Designing a minibinder for a Solanum MD-2-related protein

The target is an MD-2-related lipid-recognition domain-containing protein from Solanum.

Target sequence: MRINSDPIEYIVDIENASSKPAVIYCTIGQDVFKRVVLPGVGPNYIDCPITPQGDNKITCDIDLIVLGKLHVHFDLFNFERDRNNCDDGHFCSWEIQEEGVCMGSKTDCKLFFMWNK

Starting binder sequence: MLSKEERIKKVIKELILAVLIENDLYDEEIEEDLTKAVESGDGSSFDLLTELYDENGSKIPITLDKENDIAKVKIEKKGKIYSYESNFKLKEQ

Here is the predicted structure of the unmutated complex.
Amino acid sequence: MRINSDPIEYIVDIENASSKPAVIYCTIGQDVFKRVVLPGVGPNYIDCPITPQGDNKITCDIDLIVLGKLHVHFDLFNFERDRNNCDDGHFCSWEIQEEGVCMGSKTDCKLFFMWNK
Amino acid sequence: MLSKEERIKKVIKELILAVLIENDLYDEEIEEDLTKAVESGDGSSFDLLTELYDENGSKIPITLDKENDIAKVKIEKKGKIYSYESNFKLKEQ
Repeated sequence: MRINSDPIEYIVDIENASSKPAVIYCTIGQDVFKRVVLPGVGPNYIDCPITPQGDNKITCDIDLIVLGKLHVHFDLFNFERDRNNCDDGHFCSWEIQEEGVCMGSKTDCKLFFMWNK
Repeated sequence: MLSKEERIKKVIKELILAVLIENDLYDEEIEEDLTKAVESGDGSSFDLLTELYDENGSKIPITLDKENDIAKVKIEKKGKIYSYESNFKLKEQ
């Protein structure tokens, strides 16, 4: 007999509103992935499953690609931090900007992480 | 106004340059070659964009999944392969 229940998950979208490409290196549990987030393309969805035993977060290093590279390290998603701040259907939006990375948009930025340099 | 094909070629150029810069393989001559390939106007030939060379003269392999708008770029450096993915689906204006 199968118990039909959907897993709880969050969907993170990260989009690039800067003029430069970005490279992200992210970890979800034991899984790592590396993507390029280009200006003007998208969406760039990342799924984060939620389990009682998981750390329930996406931790990323993000480079904004200029000569000399700009860098930030932070949790792109953290269930304890973000569970009440994401929009419809467990959807969390982030925007790469010239000055840093923003949860939301330039006009409604809930969390902001500034590039180191 | 750029066509969709020209916009995709520009996106693929940016992808390649970003991967090269991230891996300390950027070279101004390579960027000039990419720019010429984009400006050629041959939107059906991604081979021109994938005929780049690494520091040892080997081609940098790139694959395009046009059905899903995913590009994959691989850099081989001293026997290790580094893989990058990118969406190249253009946003509507």

All structures and binding outcomes here are computed predictions, and none is measured experimentally.

1. Problem: What happens when the starting binder changes glutamate 14 to methionine, in its first helix, and serine 83 to asparagine, in its third strand? Solution: Predicted affinity increases. Glu14 only grazes the target's Pro21, Leu38 and Pro39, whereas Met14 rests against all three. Position 83 stays marginal to target Lys34. Replacing a charge with a flexible hydrophobic chain beside this nonpolar patch is the likelier cause. Both changes enter the running best.

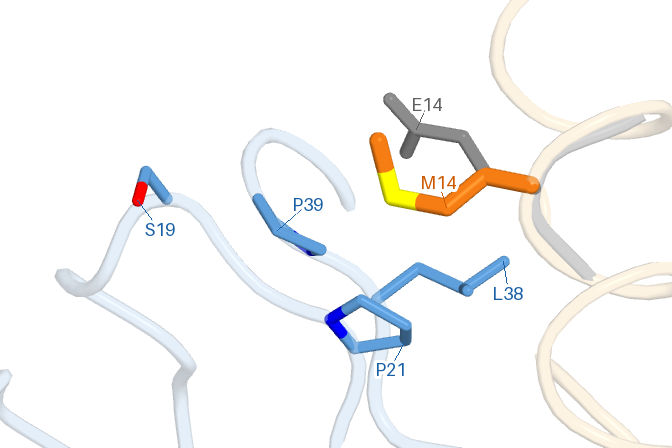
Glutamate 14 to methionine near target Pro21, Leu38 and Pro39, with the old side chain gray, the new one orange and target residues blue. Dashes in these pictures mark polar contacts in a single prediction; the discussion ignores those that don't recur across predictions.

2. Problem: How does the running best respond to tyrosine 84 to leucine, in the third strand, with lysine 91 to arginine, in the tail loop? Solution: Predicted affinity decreases sharply, and no reliable pose emerges. Tyr84 normally covers target Val23, Lys34 and Val36, while Lys91 forms a salt bridge with target Glu15. Arginine keeps the charge, so losing the broad ring may matter more, but neither change is isolated.

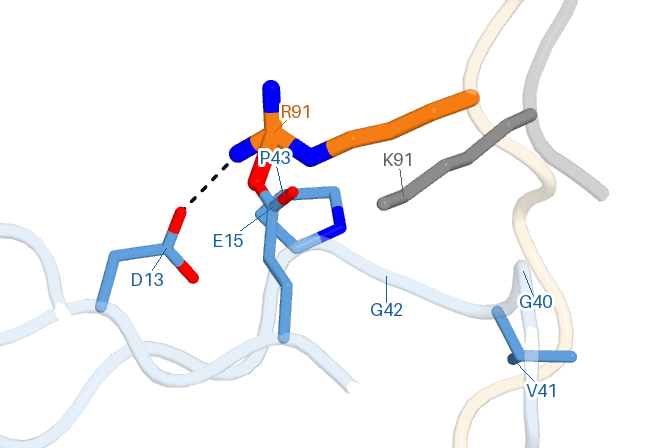
Lysine 91 to arginine near target Glu15, Gly40, Val41 and Gly42.

3. Problem: What about tyrosine 84 to phenylalanine, with phenylalanine 88 to histidine in the tail? Solution: This pair is expected to hurt badly, leaving the binder's placement uncertain. Phe84 keeps the ring but lacks the hydroxyl, and His88 adds polarity to a position that skims target Val41. Either could be responsible.

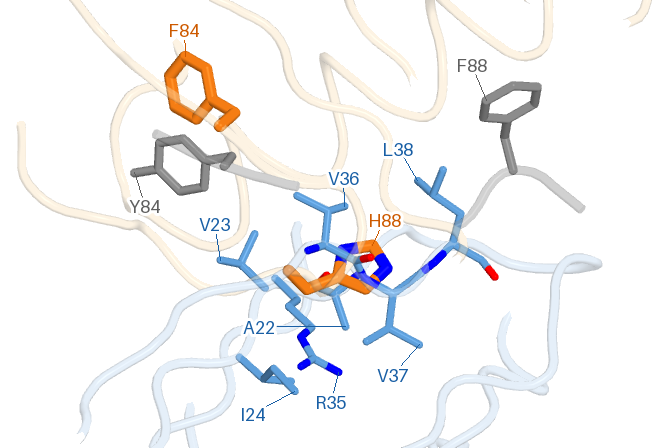
Tyrosine 84 to phenylalanine and phenylalanine 88 to histidine, overlaid on the earlier pose, near target Val23, Val36 and Leu38.

4. Problem: In the tail, what follows from leucine 90 to methionine and lysine 91 to leucine? Solution: Predicted affinity decreases steeply, with no trustworthy complex. Leu90 has only glancing contact with target Gly40 and Val41. Leucine at 91 cannot pair with target Glu15, a plausible cost, though the arginine mutant shows that charge alone is no guarantee.

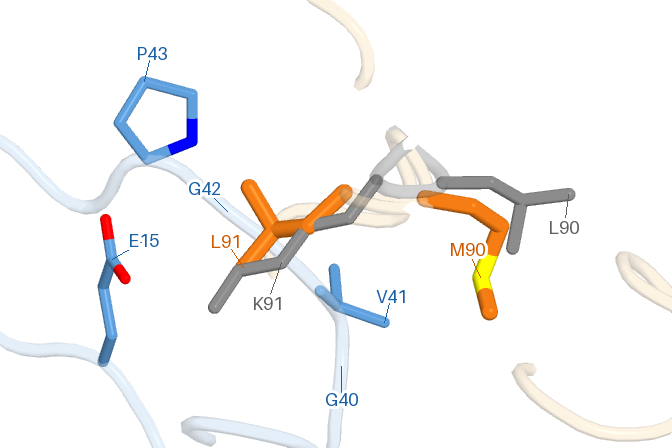
Leucine 90 to methionine and lysine 91 to leucine near target Glu15, Gly40 and Val41.

5. Problem: In the first helix, what do alanine 18 to histidine and glutamate 22 to aspartate do? Solution: A large decrease in predicted affinity follows, without a dependable pose. Ala18 sits against target Pro21, where a ring may not fit. Glu22 hydrogen-bonds to target Tyr25 and pairs with target Lys69, partners the shorter aspartate might miss.

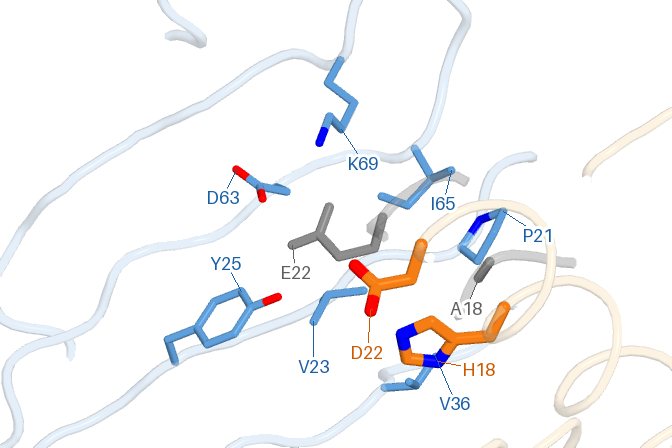
Alanine 18 to histidine and glutamate 22 to aspartate, overlaid on the earlier pose, near target Pro21, Tyr25 and Lys69.

6. Problem: What comes of two loop changes, asparagine 68 to glycine and phenylalanine 88 to methionine? Solution: They are expected to help. Position 68 stays clear of the target, and Met88 brushes target Leu38 as well as Val41. Elsewhere, binder Tyr84 now leans on target Tyr25, and binder Asn87 gains a hydrogen bond to the backbone of target Gly42. The strand may settle better, though neither change can claim the credit. Both join the running best.

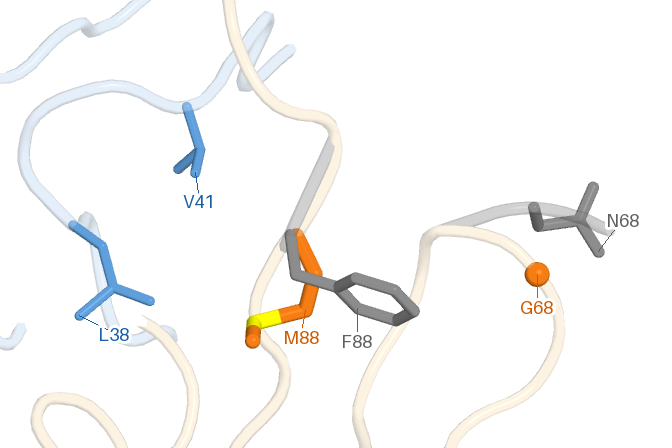
Phenylalanine 88 to methionine and asparagine 68 to glycine, with target Leu38 and Val41.

7. Problem: How does a mutant with arginine 7 to glutamate, in the first helix, and lysine 89 to phenylalanine, in the tail, fare? Solution: Predicted affinity decreases greatly. Position 7 loses its faint touch on target Gly40, while 89 keeps its backbone hydrogen bond to target Gly42. Binder Tyr84 parts from target Tyr25. These modest shifts do not explain so large a drop.

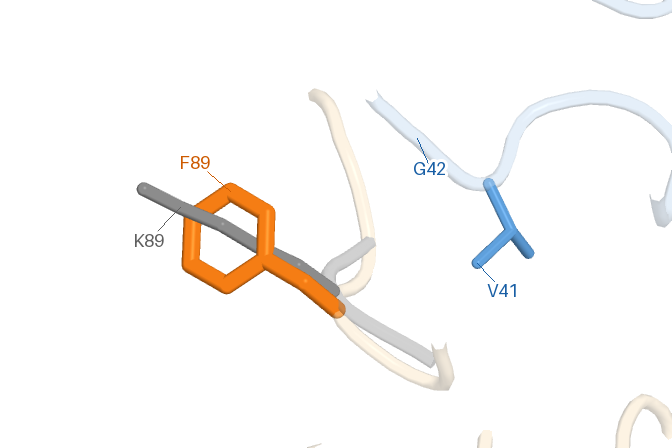
Lysine 89 to phenylalanine near target Val41 and Gly42.

8. Problem: What is the effect of methionine 14 to tryptophan and leucine 15 to tyrosine, neighbors in the first helix? Solution: The pair is expected to hurt. Trp14 keeps target Pro21 and Pro39 but loses Leu38, while Tyr15 retains target Val36 and Leu38. Binder Glu22 and Tyr84 no longer rest on target Tyr25, suggesting that the bulky rings nudge the helix out of place.

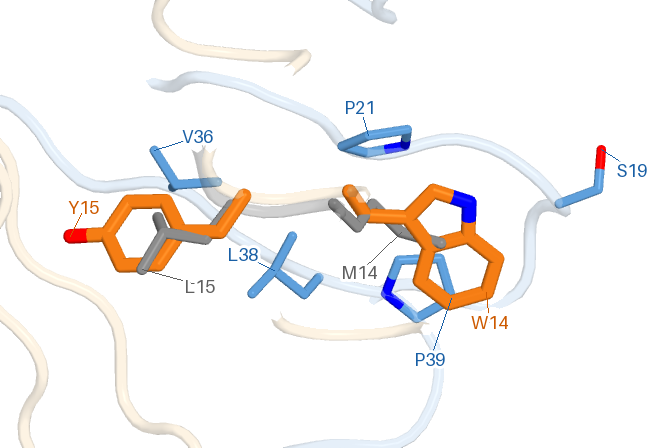
Methionine 14 to tryptophan and leucine 15 to tyrosine near target Pro21, Val36, Leu38 and Pro39.

9. Problem: What if the helix takes glutamate 22 to arginine and the tail takes leucine 90 to valine? Solution: Predicted affinity decreases by a wide margin. Glu22 pairs with target Lys69 while lying near the like-charged Asp63. Arg22 reverses this, pairing with Asp63 and facing Lys69, and it gives up target Val23 and Tyr25. Position 90 remains peripheral, so arginine's poor fit seems the likelier cause.

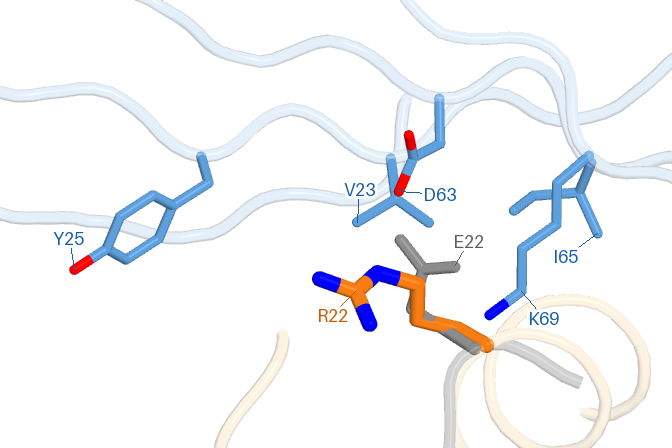
Glutamate 22 to arginine near target Val23, Tyr25, Asp63 and Lys69.

10. Problem: What results from valine 19 to phenylalanine, in the first helix, together with lysine 89 to phenylalanine? Solution: This mutant is expected to hurt severely and has no credible pose. Val19 just reaches target Val36, and a ring there might crowd the interface. Both mutants carrying Phe89 do badly, which casts suspicion on that change too.

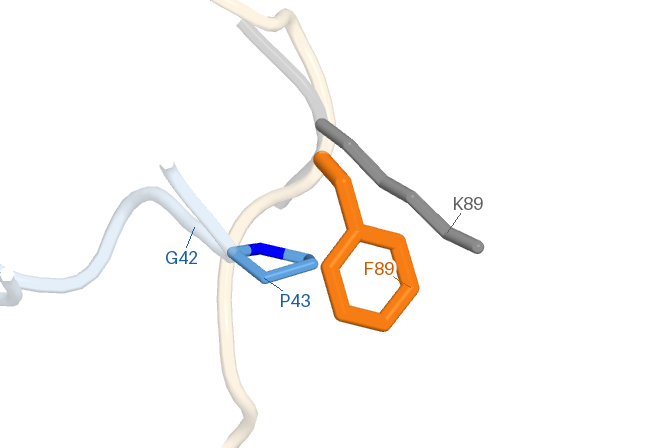
Lysine 89 to phenylalanine near target Gly42 and Pro43.

11. Problem: Where do valine 11 to leucine, in the first helix, and serine 86 to threonine, in the third strand, lead? Solution: Predicted affinity is essentially unchanged. Leu11 keeps target Val41 and adds Leu38. Thr86 preserves serine's hydrogen bond to the backbone of target Val36, while binder Asn87 stops resting on target Gly42. Both conservative changes appear tolerated, but neither is carried forward.

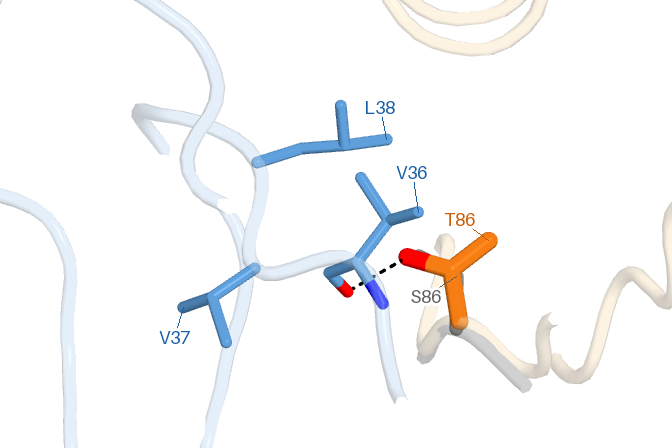
Serine 86 to threonine near target Val36, Val37 and Leu38.

12. Problem: How do glutamate 22 to serine and, in the third strand, asparagine 87 to isoleucine play out? Solution: Predicted affinity holds about level, and the running best stays. Ser22 loses the bonds to target Tyr25 and Lys69 but removes a negative charge near target Asp63. Ile87 still lies against target Gly42, without asparagine's hydrogen bonds to the Gly42 and Pro43 backbone. Relief from repulsion may offset the losses, or these bonds may contribute little.

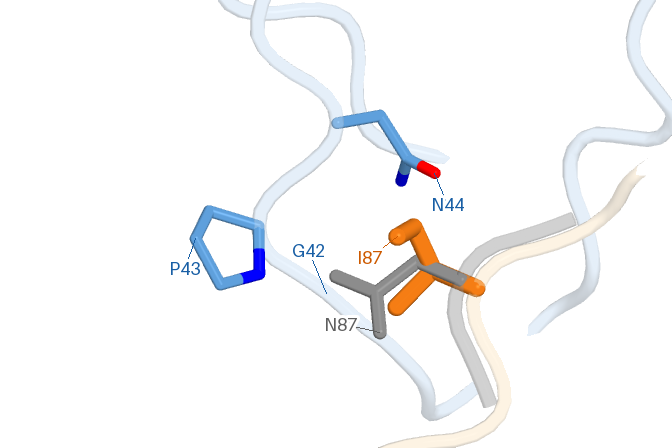
Asparagine 87 to isoleucine near target Gly42, Pro43 and Asn44.

13. Problem: What happens with leucine 15 to methionine, in the first helix, and lysine 59 to isoleucine, in a loop off the interface? Solution: Predicted affinity decreases heavily. Met15 keeps target Leu38 but loses Val36. Binder Glu85 loses its backbone bond to target Lys34, and binder Tyr84 leaves target Tyr25. Leucine's branched shape may brace this region, although Ile59 could act indirectly.

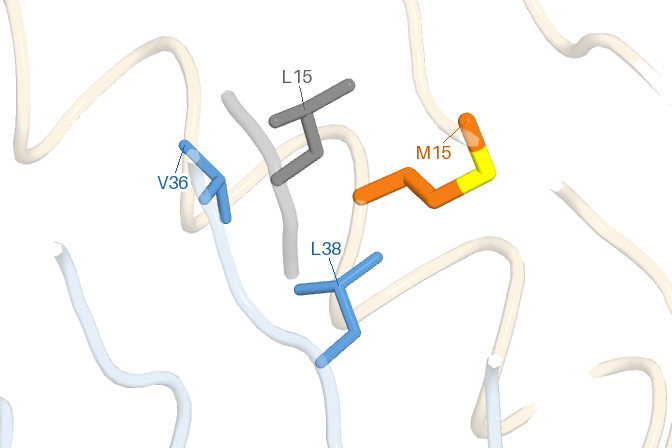
Leucine 15 to methionine near target Val36 and Leu38.

14. Problem: What do alanine 18 to valine and lysine 89 to methionine bring? Solution: They are expected to hurt. Val18 adds target Val36 to its contact with Pro21, and Met89 keeps the backbone bond to target Gly42. However, binder Leu15 slips off target Leu38, and binder Glu22 off Val23 and Tyr25. Valine may wedge the helix away.

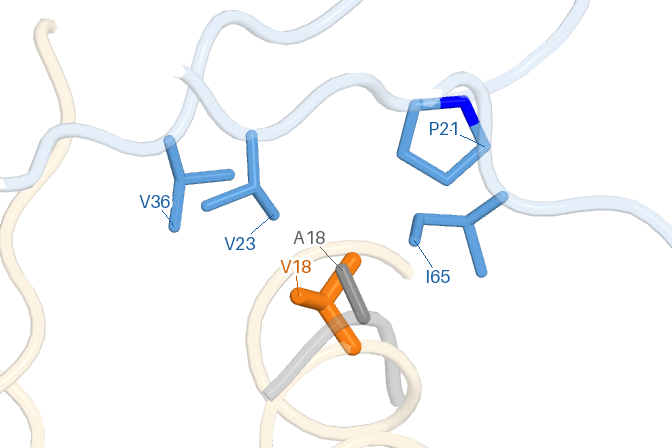
Alanine 18 to valine near target Pro21, Val23 and Val36.

15. Problem: In the third strand, what follows from asparagine 83 to tryptophan and serine 86 to aspartate? Solution: Predicted affinity decreases drastically, and the pose is unresolved. Unlike serine or threonine, aspartate cannot donate a hydrogen bond to the backbone of target Val36, and it brings a charge beside that nonpolar residue. Trp83, at a position scarcely meeting target Lys34, may also contribute.

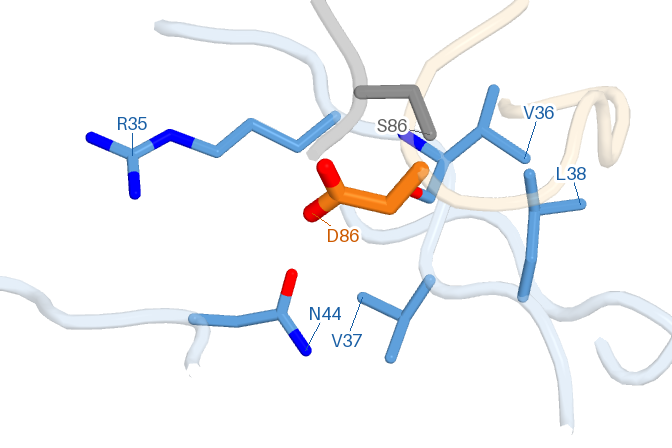
Serine 86 to aspartate, overlaid on the earlier pose, near target Arg35, Val36 and Leu38.

16. Problem: In the first helix, what comes of arginine 7 to alanine and alanine 18 to glycine? Solution: Expect these to hurt greatly, with no convincing pose. Glycine removes the methyl group that meets target Pro21 and may loosen the helix. Arg7 hardly reaches target Gly40, yet both mutants replacing it fare poorly, so its loss may count too.

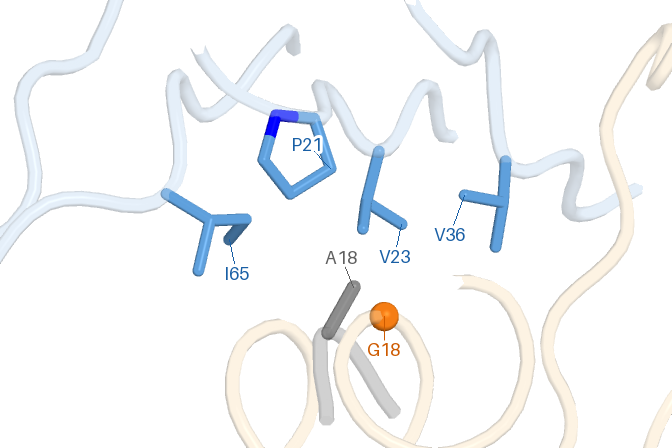
Alanine 18 to glycine, overlaid on the earlier pose, near target Pro21, Val23 and Val36.

The best design overall is mutant 6, carrying Met14, Gly68, Asn83 and Met88. Its modelled interface is confident, and its predicted affinity is far above the start's.

Final binder sequence: MLSKEERIKKVIKMLILAVLIENDLYDEEIEEDLTKAVESGDGSSFDLLTELYDENGSKIPITLDKEGDIAKVKIEKKGKIYNYESNMKLKEQ

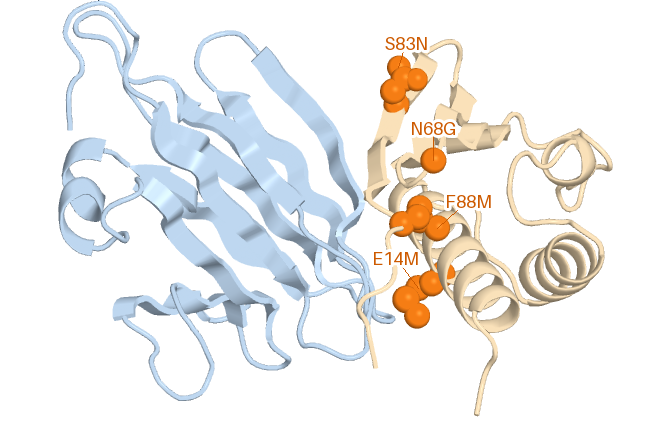
The final complex, with the target pale blue, the binder pale orange and side chains that differ from the start as orange spheres.

What does this target want? Since changes come in pairs, each preference is an inference. In the binder's first helix, the predictions favor aliphatic side chains over the target's Pro21, Val36, Leu38, Pro39 and Val41: valine or leucine at 11, methionine at 14, leucine at 15 and alanine at 18. Binder Ile21 covers target Ile65, and position 22 accepts glutamate or serine.

Along the third strand and tail, they favor tyrosine at 84 against target Val23, Tyr25, Lys34 and Val36, a small hydroxyl side chain at 86, and lysine at 91 for target Glu15. Binder positions 85, 89 and 91 hold the target through backbone hydrogen bonds. The predictions disfavor rings at helix positions 14, 15, 18 and 19, aspartate or arginine at 22, aspartate at 86, and replacing Arg7 or Lys89.